Side-chain preferences of a minibinder against a Planctomycetota shikimate kinase

The target was a shikimate kinase from Planctomycetota, or possibly one domain of it, with the sequence: MSPQSIALIGYRGSGKTAVAQALAARLGWEWVDADVEVEERAGKSIAAIFADDGETSFRDLEAIVVDLLCLRKQTVVALGGGAILREVNRKAIRGCGAVVWLQASVETLEARITGDPATAARRPNLTAGGGRAEISRLLTERTPHYRACATLEVDTEDKSLADIADEIVAALGQA

The starting design was a minibinder of 63 residues: MSNLSRRERRAILRYLQAFAEMIQGFENLRIAQIALKYLMESSEYFDEDLQKRVDDFYDEVNR

Backbone model:
């Protein structure tokens, strides 16, 4: 039977929010961005949460948001790139009906991050100069977690948003 | 969301227990308060039985 919810995971710049919107439109579902929800619940930006309350407080709030969003039905949840780092979050994410890992090459991720002001605005100051090496290092660290959580892996390289969304719908509908 | 299967009810009850255990580990009281409020506001995604249990849990914690 088709899943009742979809979680989108992947590194920053993999297109999770855009894909979530496209999927929700196709399915007649809602979509939500977990980082936006964290900010709404805290009443301030993630950067301000880090500055005022520290990283542990951000990660604690993130865990609550991830946990509760993954209970929603008929919803596509776009998850922050680091959400899979905590085991409690991985457990909540695996409880979703489907977990789609959006993949792209390090080169493509770098280009999307540095070329997209909206992606940069929430967590500004991605390092220049060393950005590709940093992305490669973090992706290597996180890839085992993405793979362990994913029920579907989707390569986004050289595909339109429409093609990606259609591929996901087809794969989940045929299961 | 008025009718949940027995399996769904059991899973939600285990979820509420795990949620409470997670909050007990938080050192920042304001984050714990945000968590409880968010749980209550998320009740629209639960059935009638879960909503009552969530409401009872919230009242108990805030006494």
């Amino acid at each position: 039977m088709s899943p009742q919810s979809i979680a989108l995971i992947g590194y920053r710049g993999s297109g999770k929010t855009a894909v979530a919107q496209a999927l929700a439109a196709r399915l007649g579902w809602e979509w939500v961005d977990a980082d936006v929800e964290v900010e709404e619940r805290a009443g301030k930006s993630i950067a301000a949460i880090f500055a005022d309350d520290g990283e542990t407080s951000f990660r604690d709030l993130e865990a609550i948001v991830v946990d509760l969003l993954c209970l929603r039905k008929q919803t596509v949840v776009a998850l922050g790139g680091g959400a899979i780092l905590r085991e409690v979050n991985r457990k909540a994410i695996r409880g979703c009906g489907a977990v789609v890992w959006l993949q792209a090459s390090v080169e493509t991720l770098e280009a999307r991050i540095t070329g997209d002001p909206a992606t940069a605005a929430r967590r500004p100051n991605l390092t220049a100069g060393g950005g590709r090496a940093e992305i490669s290092r973090l992706l290597t660290e996180r890839t085992p977690h993405y793979r362990a959580c994913a029920t579907l892996e989707v390569d986004t390289e050289d595909k339109s948003l429409a093609d990606i969304a259609d591929e996901i719908v087809a794969a989940l509908g045929q299961a | 969301m008025s009718n949940l299967s027995r399996r769904e009810r059991r899973a939600i009850l285990r979820y509420l227990q795990a949620f409470a255990e997670m909050i007990q580990g938080f050192e920042n009281l304001r984050i714990a308060q945000i968590a409880l409020k968010y749980l209550m506001e998320s009740s629209e995604y639960f059935d009638e039985d879960l909503q009552k249990r969530v409401d009872d849990f919230y009242d108990e914690v805030n006494r």

None of the binders was made or assayed, and all structures and outcomes are computational predictions.

The site was largely helical. Target residues Leu61, Ile64, Val65, Leu68 and Leu71 formed a hydrophobic strip, bordered by the polar side chains of Glu37, Arg41, Asp53, Ser57, Asp60, Asp67 and Arg72. The starting binder covered it with Tyr15, Phe19 and Met22 from its first helix, Phe26 and Asn28 from the connecting loop, and Ile31, Ile34, Ala35, Tyr38, Glu41 and Tyr45 from its second helix. Each mutant was built from and compared with the best design up to that point, termed the parent.

Changing tyrosine 38 to leucine, in the binder's second helix, gave a poorer predicted binder. Tyr38 had formed a hydrogen bond with target Glu37 and rested against Glu37, Arg41, Val65 and Leu68, spanning the strip and its charged border. The mutant could not be placed reliably on the target. Leucine is shorter and has no polar group, so it was probably less suited to this mixed surface.

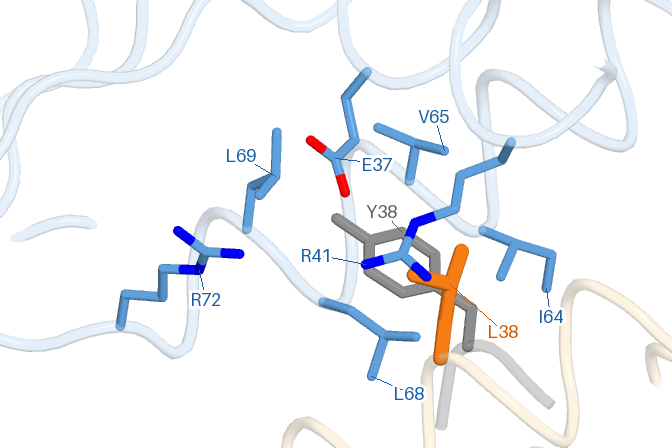
Binder tyrosine 38 (gray) to leucine (orange), with target residues including Glu37, Arg41, Val65 and Leu68 in blue. Here and below, any dashes link polar atoms that lie close in one sampled model; a bond that most other predictions lack is treated as absent in the text.

The edit of phenylalanine 26 to tyrosine, in the connecting loop, ranked worse than the parent. Phe26 had lain against target Asp60 and Ile64, whereas the mutant had no well-defined binding mode. The two residues differ only by a hydroxyl, which may have lacked room or been costly to remove from water.

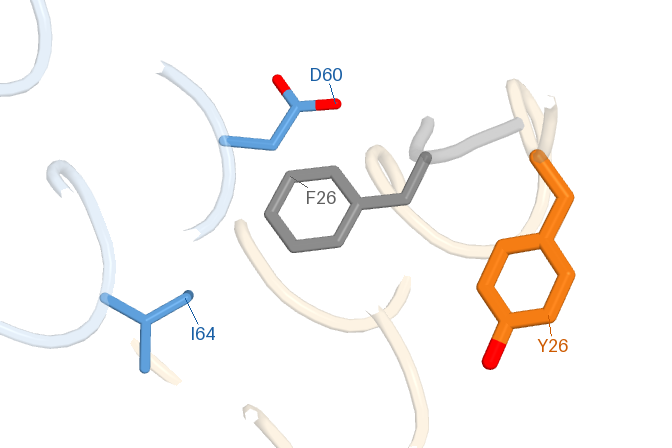
Binder phenylalanine 26 to tyrosine, beside target Asp60 and Ile64.

With tyrosine 38 changed to aspartate, the modelled interface deteriorated sharply. No dependable pose remained to compare with the ring's contacts on target Glu37, Arg41, Val65 and Leu68. A short carboxylate could cover little of that surface and would bring negative charge near Glu37, which may explain why it fared worse than leucine.

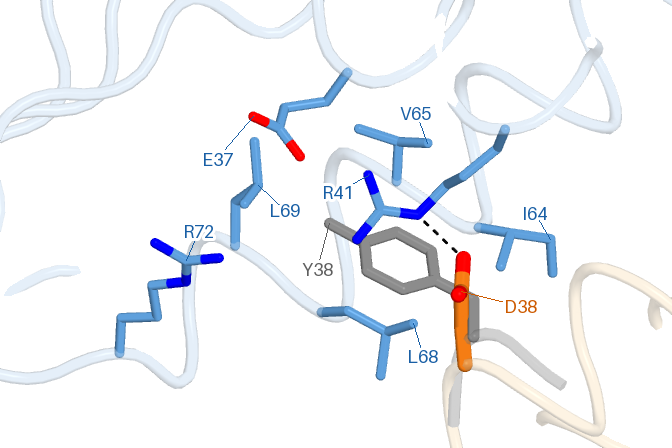
Binder tyrosine 38 to aspartate, near target Glu37, Arg41, Val65 and Leu68.

Changing tyrosine 15 to alanine, in the first helix, left predicted affinity about the same, and the parent was retained. Tyr15 had hydrogen-bonded to target Asp67 and touched Leu68, while Ala15 made no lasting contact. Binder Phe19, however, now reached target Leu71, and binder Met22 reached Ala63. Either these additions offset the loss or the tyrosine had contributed little.

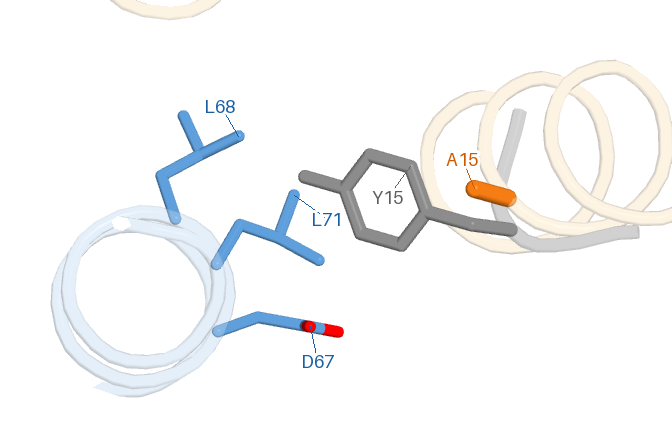
Binder tyrosine 15 to alanine, with target Asp67, Leu68 and Leu71.

The phenylalanine 26 to lysine mutant underperformed in silico. The ring that had covered target Asp60 and Ile64 was gone, and the binder's placement became uncertain. Lysine could in principle pair with Asp60, but any such attraction apparently failed to make up for a flat, nonpolar surface against Ile64.

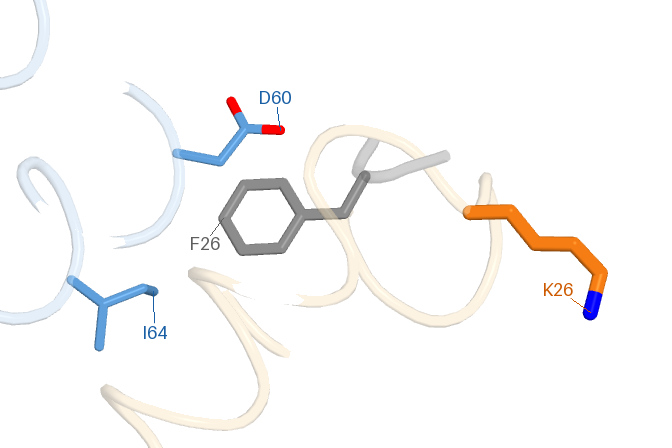
Binder phenylalanine 26 to lysine, superposed on the parent's pose beside target Asp60 and Ile64.

Predicted affinity decreased when phenylalanine 26 was changed to glutamine. The model gave no trustworthy arrangement in which to see what replaced the contacts with target Asp60 and Ile64. Since a neutral amide, a cation and a hydroxylated ring had all fallen short, this loop position seemed to prefer a wholly nonpolar side chain.

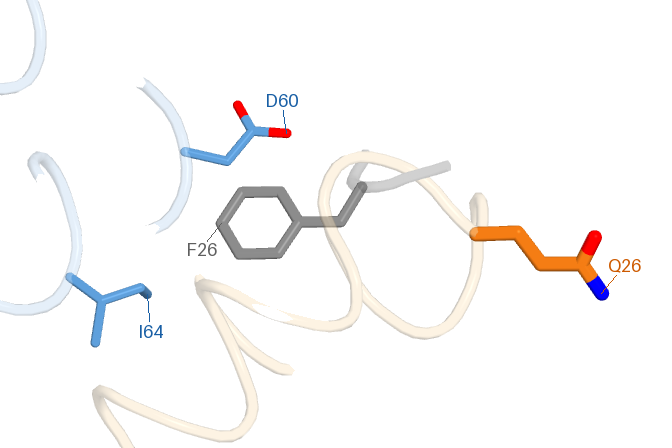
Binder phenylalanine 26 to glutamine, overlaid on the parent's pose with target Asp60 and Ile64.

The edit of alanine 35 to methionine, in the second helix, ranked far worse. The methyl group of Ala35 had sat directly against target Ile64, in the middle of the strip, and the mutant could not be positioned with confidence. Methionine suits a hydrophobic surface chemically, so the likely difficulty was its bulk, which could hold the helix away from the target.

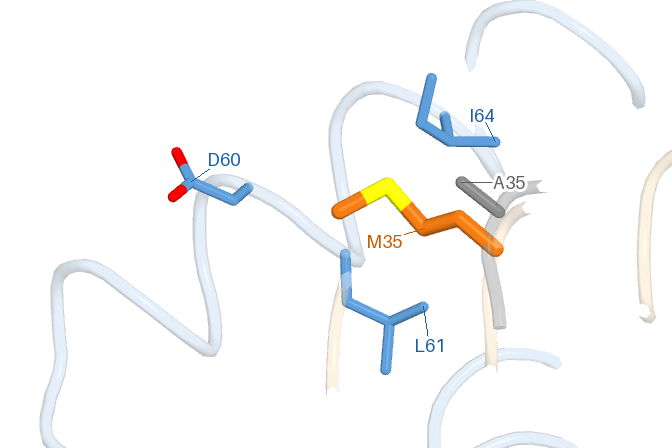
Binder alanine 35 to methionine, with target Asp60, Leu61 and Ile64.

A mutant combining tyrosine 15 to histidine with tyrosine 38 to glutamine ranked about level with the parent and was not carried forward. His15 preserved the hydrogen bond to target Asp67 and touched Leu71 instead of Leu68, while Gln38 kept only the Leu68 contact of the former ring. The binder shifted, so that its Met22 moved from target Ile64 to Ala63, its Phe19 left Leu68, and its Glu41 lost a salt bridge to target Arg41. Tyr38 was therefore replaceable in this combination, although the contacts did not explain why these losses were tolerated.

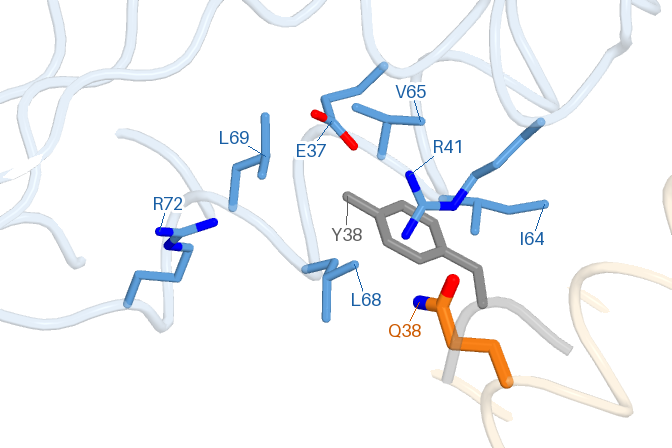
Binder tyrosine 38 to glutamine, near target Glu37, Arg41, Val65 and Leu68.

Changing phenylalanine 46 to glutamate, in the loop after the second helix, gave a much poorer predicted binder. Phe46 had only grazed target Leu71, yet the mutant had no reliable pose. So marginal a contact did not account for the effect, and the added charge may instead have disturbed the binder's own structure.

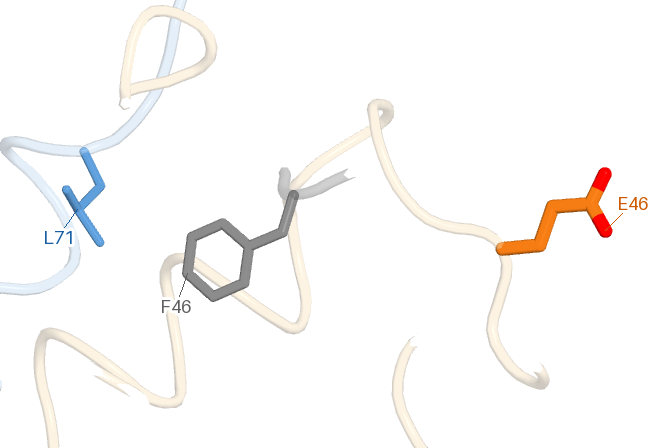
Binder phenylalanine 46 to glutamate, superposed on the parent's pose near target Leu71.

The phenylalanine 46 to arginine mutant ranked worse. Where the parent's ring had brushed target Leu71, no contacts could be assigned to arginine because the complex was too uncertain. With charges of both signs unfavorable, loss of hydrophobic character was a more plausible cause than a particular repulsion.

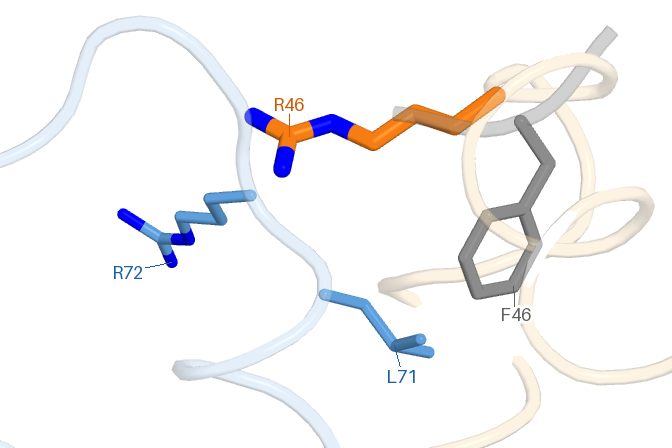
Binder phenylalanine 46 to arginine, with target Leu71 and Arg72.

With phenylalanine 46 changed to isoleucine, predicted affinity was essentially unaltered, and the parent stayed in place. Ile46 made no persistent contact with the target, so the glancing approach to Leu71 appeared dispensable. This tolerance fitted a need for a nonpolar residue here, perhaps to support the binder's fold.

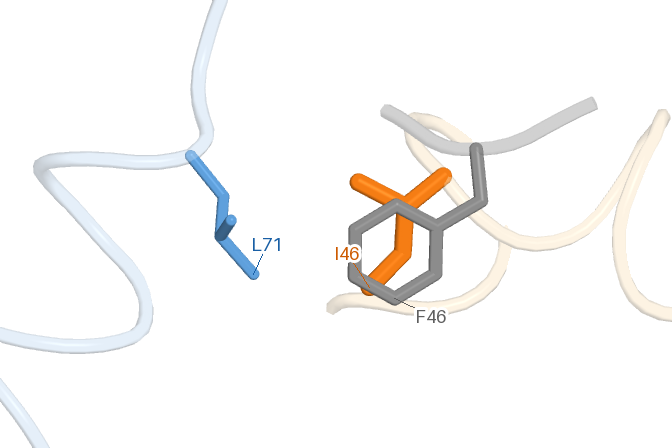
Binder phenylalanine 46 to isoleucine, near target Leu71.

The modelled interface deteriorated severely on changing alanine 35 to asparagine. The close fit against target Ile64 gave way to a poorly defined complex. Asparagine is polar and methionine nonpolar, but both are larger than alanine, which pointed to limited space as the shared problem. Burying an amide could have added a further cost.

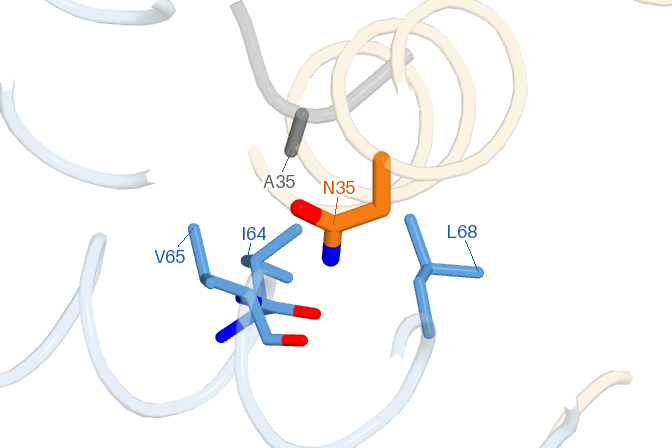
Binder alanine 35 to asparagine, overlaid on the parent's pose with target Ile64, Val65 and Leu68.

A mutant combining tyrosine 15 to arginine with alanine 20 to phenylalanine outperformed the parent in silico, and both first-helix edits were carried forward. Arg15 replaced the hydrogen bond to target Asp67 with a salt bridge and lay against Leu71 rather than Leu68. Its nonpolar stem and charged tip suit a place where a leucine adjoins a carboxylate. Phe20, like Ala20, had no sustained contact with the target. Elsewhere, binder Asn28 gained a hydrogen bond to target Asp53, and binder Tyr45 reached Leu71. Arginine offered the more visible explanation, but an indirect effect of Phe20 could not be separated from it.

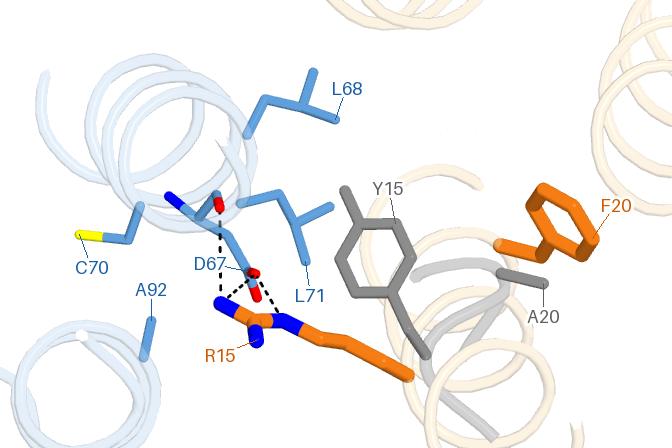
Binder tyrosine 15 to arginine and alanine 20 to phenylalanine, with target residues including Asp67, Leu68 and Leu71.

Changing methionine 22 to glutamine, in the first helix, greatly increased predicted affinity, and this mutant became the parent. In the preceding parent, Met22 had touched target Val88. Gln22 retained that contact, added Ile64 and formed a hydrogen bond with Asp67. An amide of similar length to methionine probably matched this polar edge of the strip better. The gain came even though binder Arg15 lost its salt bridge to Asp67, and binder Phe19 and Ser42 parted from target Ile64 and Leu68, respectively.

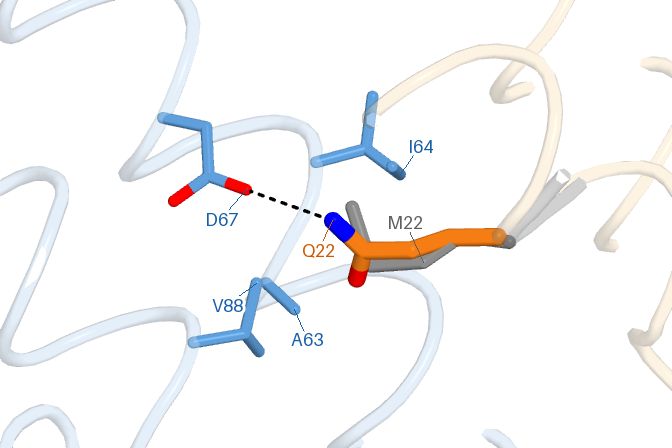
Binder methionine 22 to glutamine, among target Ala63, Ile64, Asp67 and Val88.

The edit of arginine 15 to phenylalanine ranked worse. Arg15 had touched only target Leu71 in this parent, whereas Phe15 spread over Asp67, Leu68 and Leu71. Binder Phe19 and Tyr45 gained contacts with target Ile64 and Arg72, respectively, but binder Ile23 lost Ile64 and binder Ile34 lost Leu61. Broader local packing thus brought no net benefit, possibly because the ring covered Asp67 without offering it a charge or hydrogen bond.

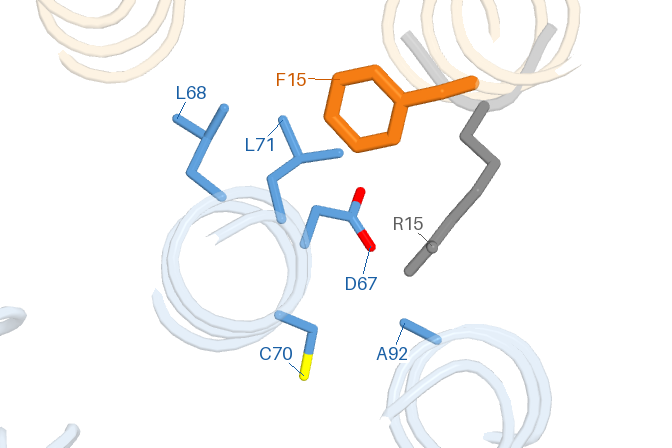
Binder arginine 15 to phenylalanine, near target Asp67, Leu68 and Leu71.

Combining arginine 15 to tyrosine with leucine 39 to arginine produced a far poorer predicted binder. Arg15 had contacted target Leu71, and Leu39, in the second helix, had contacted Leu68. The mutant had no credible placement. Because tyrosine had been accommodated at position 15 in the starting design, a charge against the hydrophobic strip at position 39 was a reasonable suspect, though neither edit was examined alone in this parent.

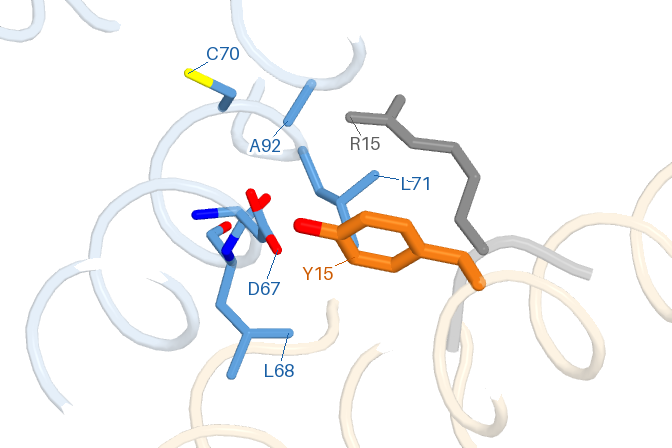
Binder arginine 15 to tyrosine, superposed on the parent's pose near target Asp67, Leu68 and Leu71.

When glutamate 41 was changed to glycine, in the second helix, predicted affinity decreased. Binder Glu41 had formed a salt bridge with target Arg41, and glycine made no stable contact in its place. Loss of the charge pair was the simplest interpretation, although glycine also tends to destabilize helices.

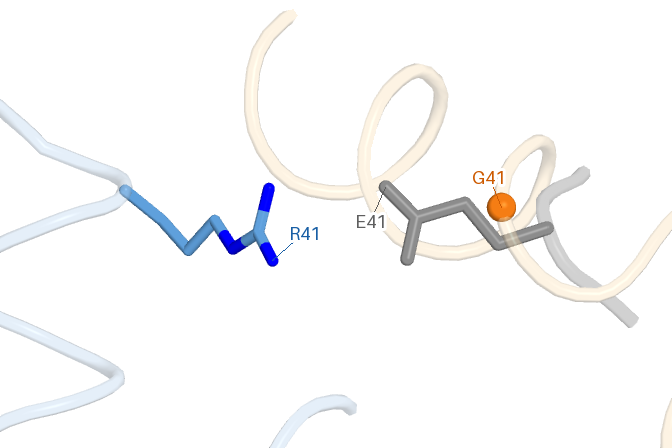
Binder glutamate 41 to glycine, opposite target Arg41.

The mutant carrying arginine 15 to leucine and isoleucine 34 to glutamine underperformed in silico by a wide margin. In the parent, Arg15 had met target Leu71, while Ile34, in the second helix, had rested on target Arg41 and Leu61. No binding mode could be established for the mutant. One edit removed a positive charge near Asp67 and the other made a hydrophobic contact polar, so either or both could have been responsible.

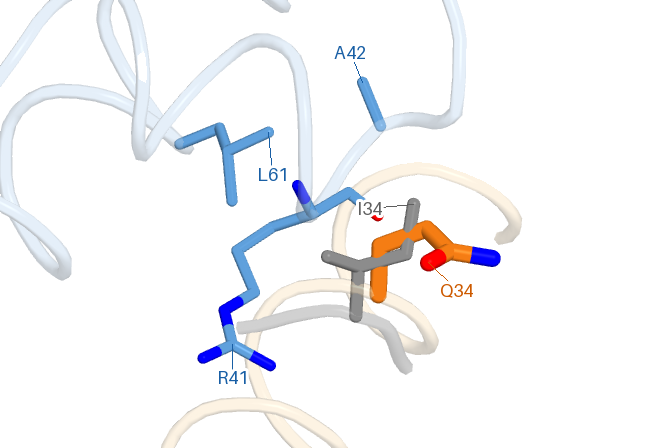
Binder isoleucine 34 to glutamine, with target Arg41, Ala42 and Leu61.

With phenylalanine 19 changed to methionine, in the first helix, the modelled interface improved greatly, and the edit was kept. Phe19 had contacted target Asp67 and Leu68, and Met19 held both while also reaching Ile64. Binder Arg15 recovered its salt bridge with Asp67 and added a hydrogen bond to that residue's backbone, and binder Ile34 gained target Ala42. The flexible methionine may have followed the strip more closely than a rigid ring, allowing its neighbors to settle.

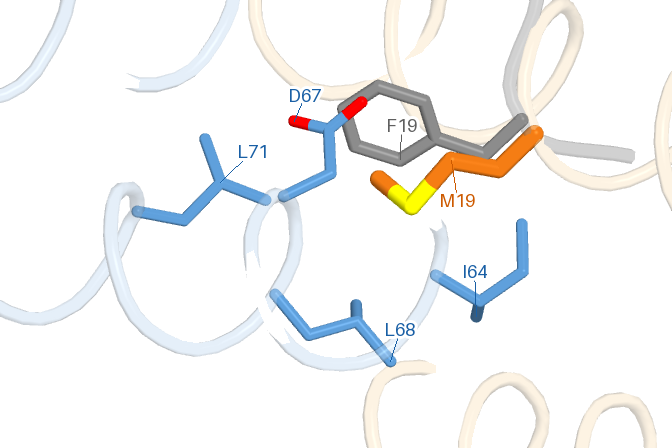
Binder phenylalanine 19 to methionine, with target Ile64, Asp67, Leu68 and Leu71.

This mutant was the best design overall, ranking far better than the start and having a confidently predicted interface. It carried tyrosine 15 to arginine, phenylalanine 19 to methionine, alanine 20 to phenylalanine and methionine 22 to glutamine, giving the sequence: MSNLSRRERRAILRRLQAMFEQIQGFENLRIAQIALKYLMESSEYFDEDLQKRVDDFYDEVNR

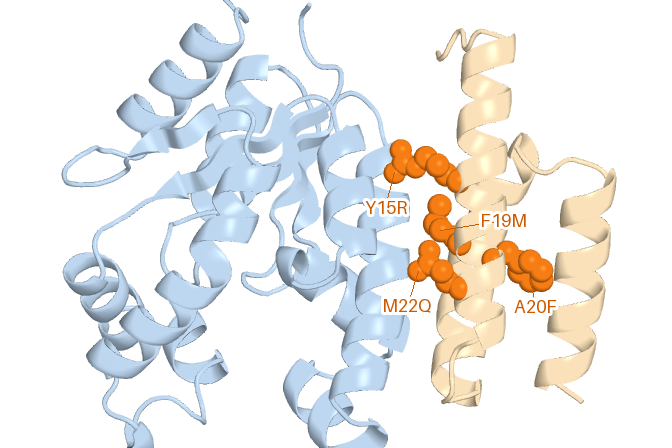
The whole final complex, with the target in pale blue, the binder in pale orange and the side chains that differ from the start as orange spheres.

Taken together, the predictions favored a closely fitted nonpolar center over target Leu61, Ile64 and Leu68. On the binder, this meant a flexible methionine at position 19, a phenyl ring at 26 and a residue as small as alanine at 35. Ile31 and Ile34 completed the packing, although their individual contributions were not isolated.

Around that center, the models preferred side chains able both to pack and to meet the target's charges. Binder Arg15 faced target Asp67 and Leu71, binder Tyr38 spanned Glu37 and the strip, and binder Glu41 paired with target Arg41. Glutamine was strongly preferred to methionine at position 22, although only its Ile64 contact persisted in the final model, leaving the role of its hydrogen bond uncertain. At the loop end, binder Asn28 hydrogen-bonded to target Asp53 and Ser57, and binder Arg30 paired with Asp53 despite lying near the like charge of target Lys44.

The predictions disfavored larger residues at binder position 35, polar groups at 26, leucine or aspartate at 38, glycine at 41 and phenylalanine in place of Arg15. They also favored keeping position 46 hydrophobic and free of either charge, even though it hardly met the target.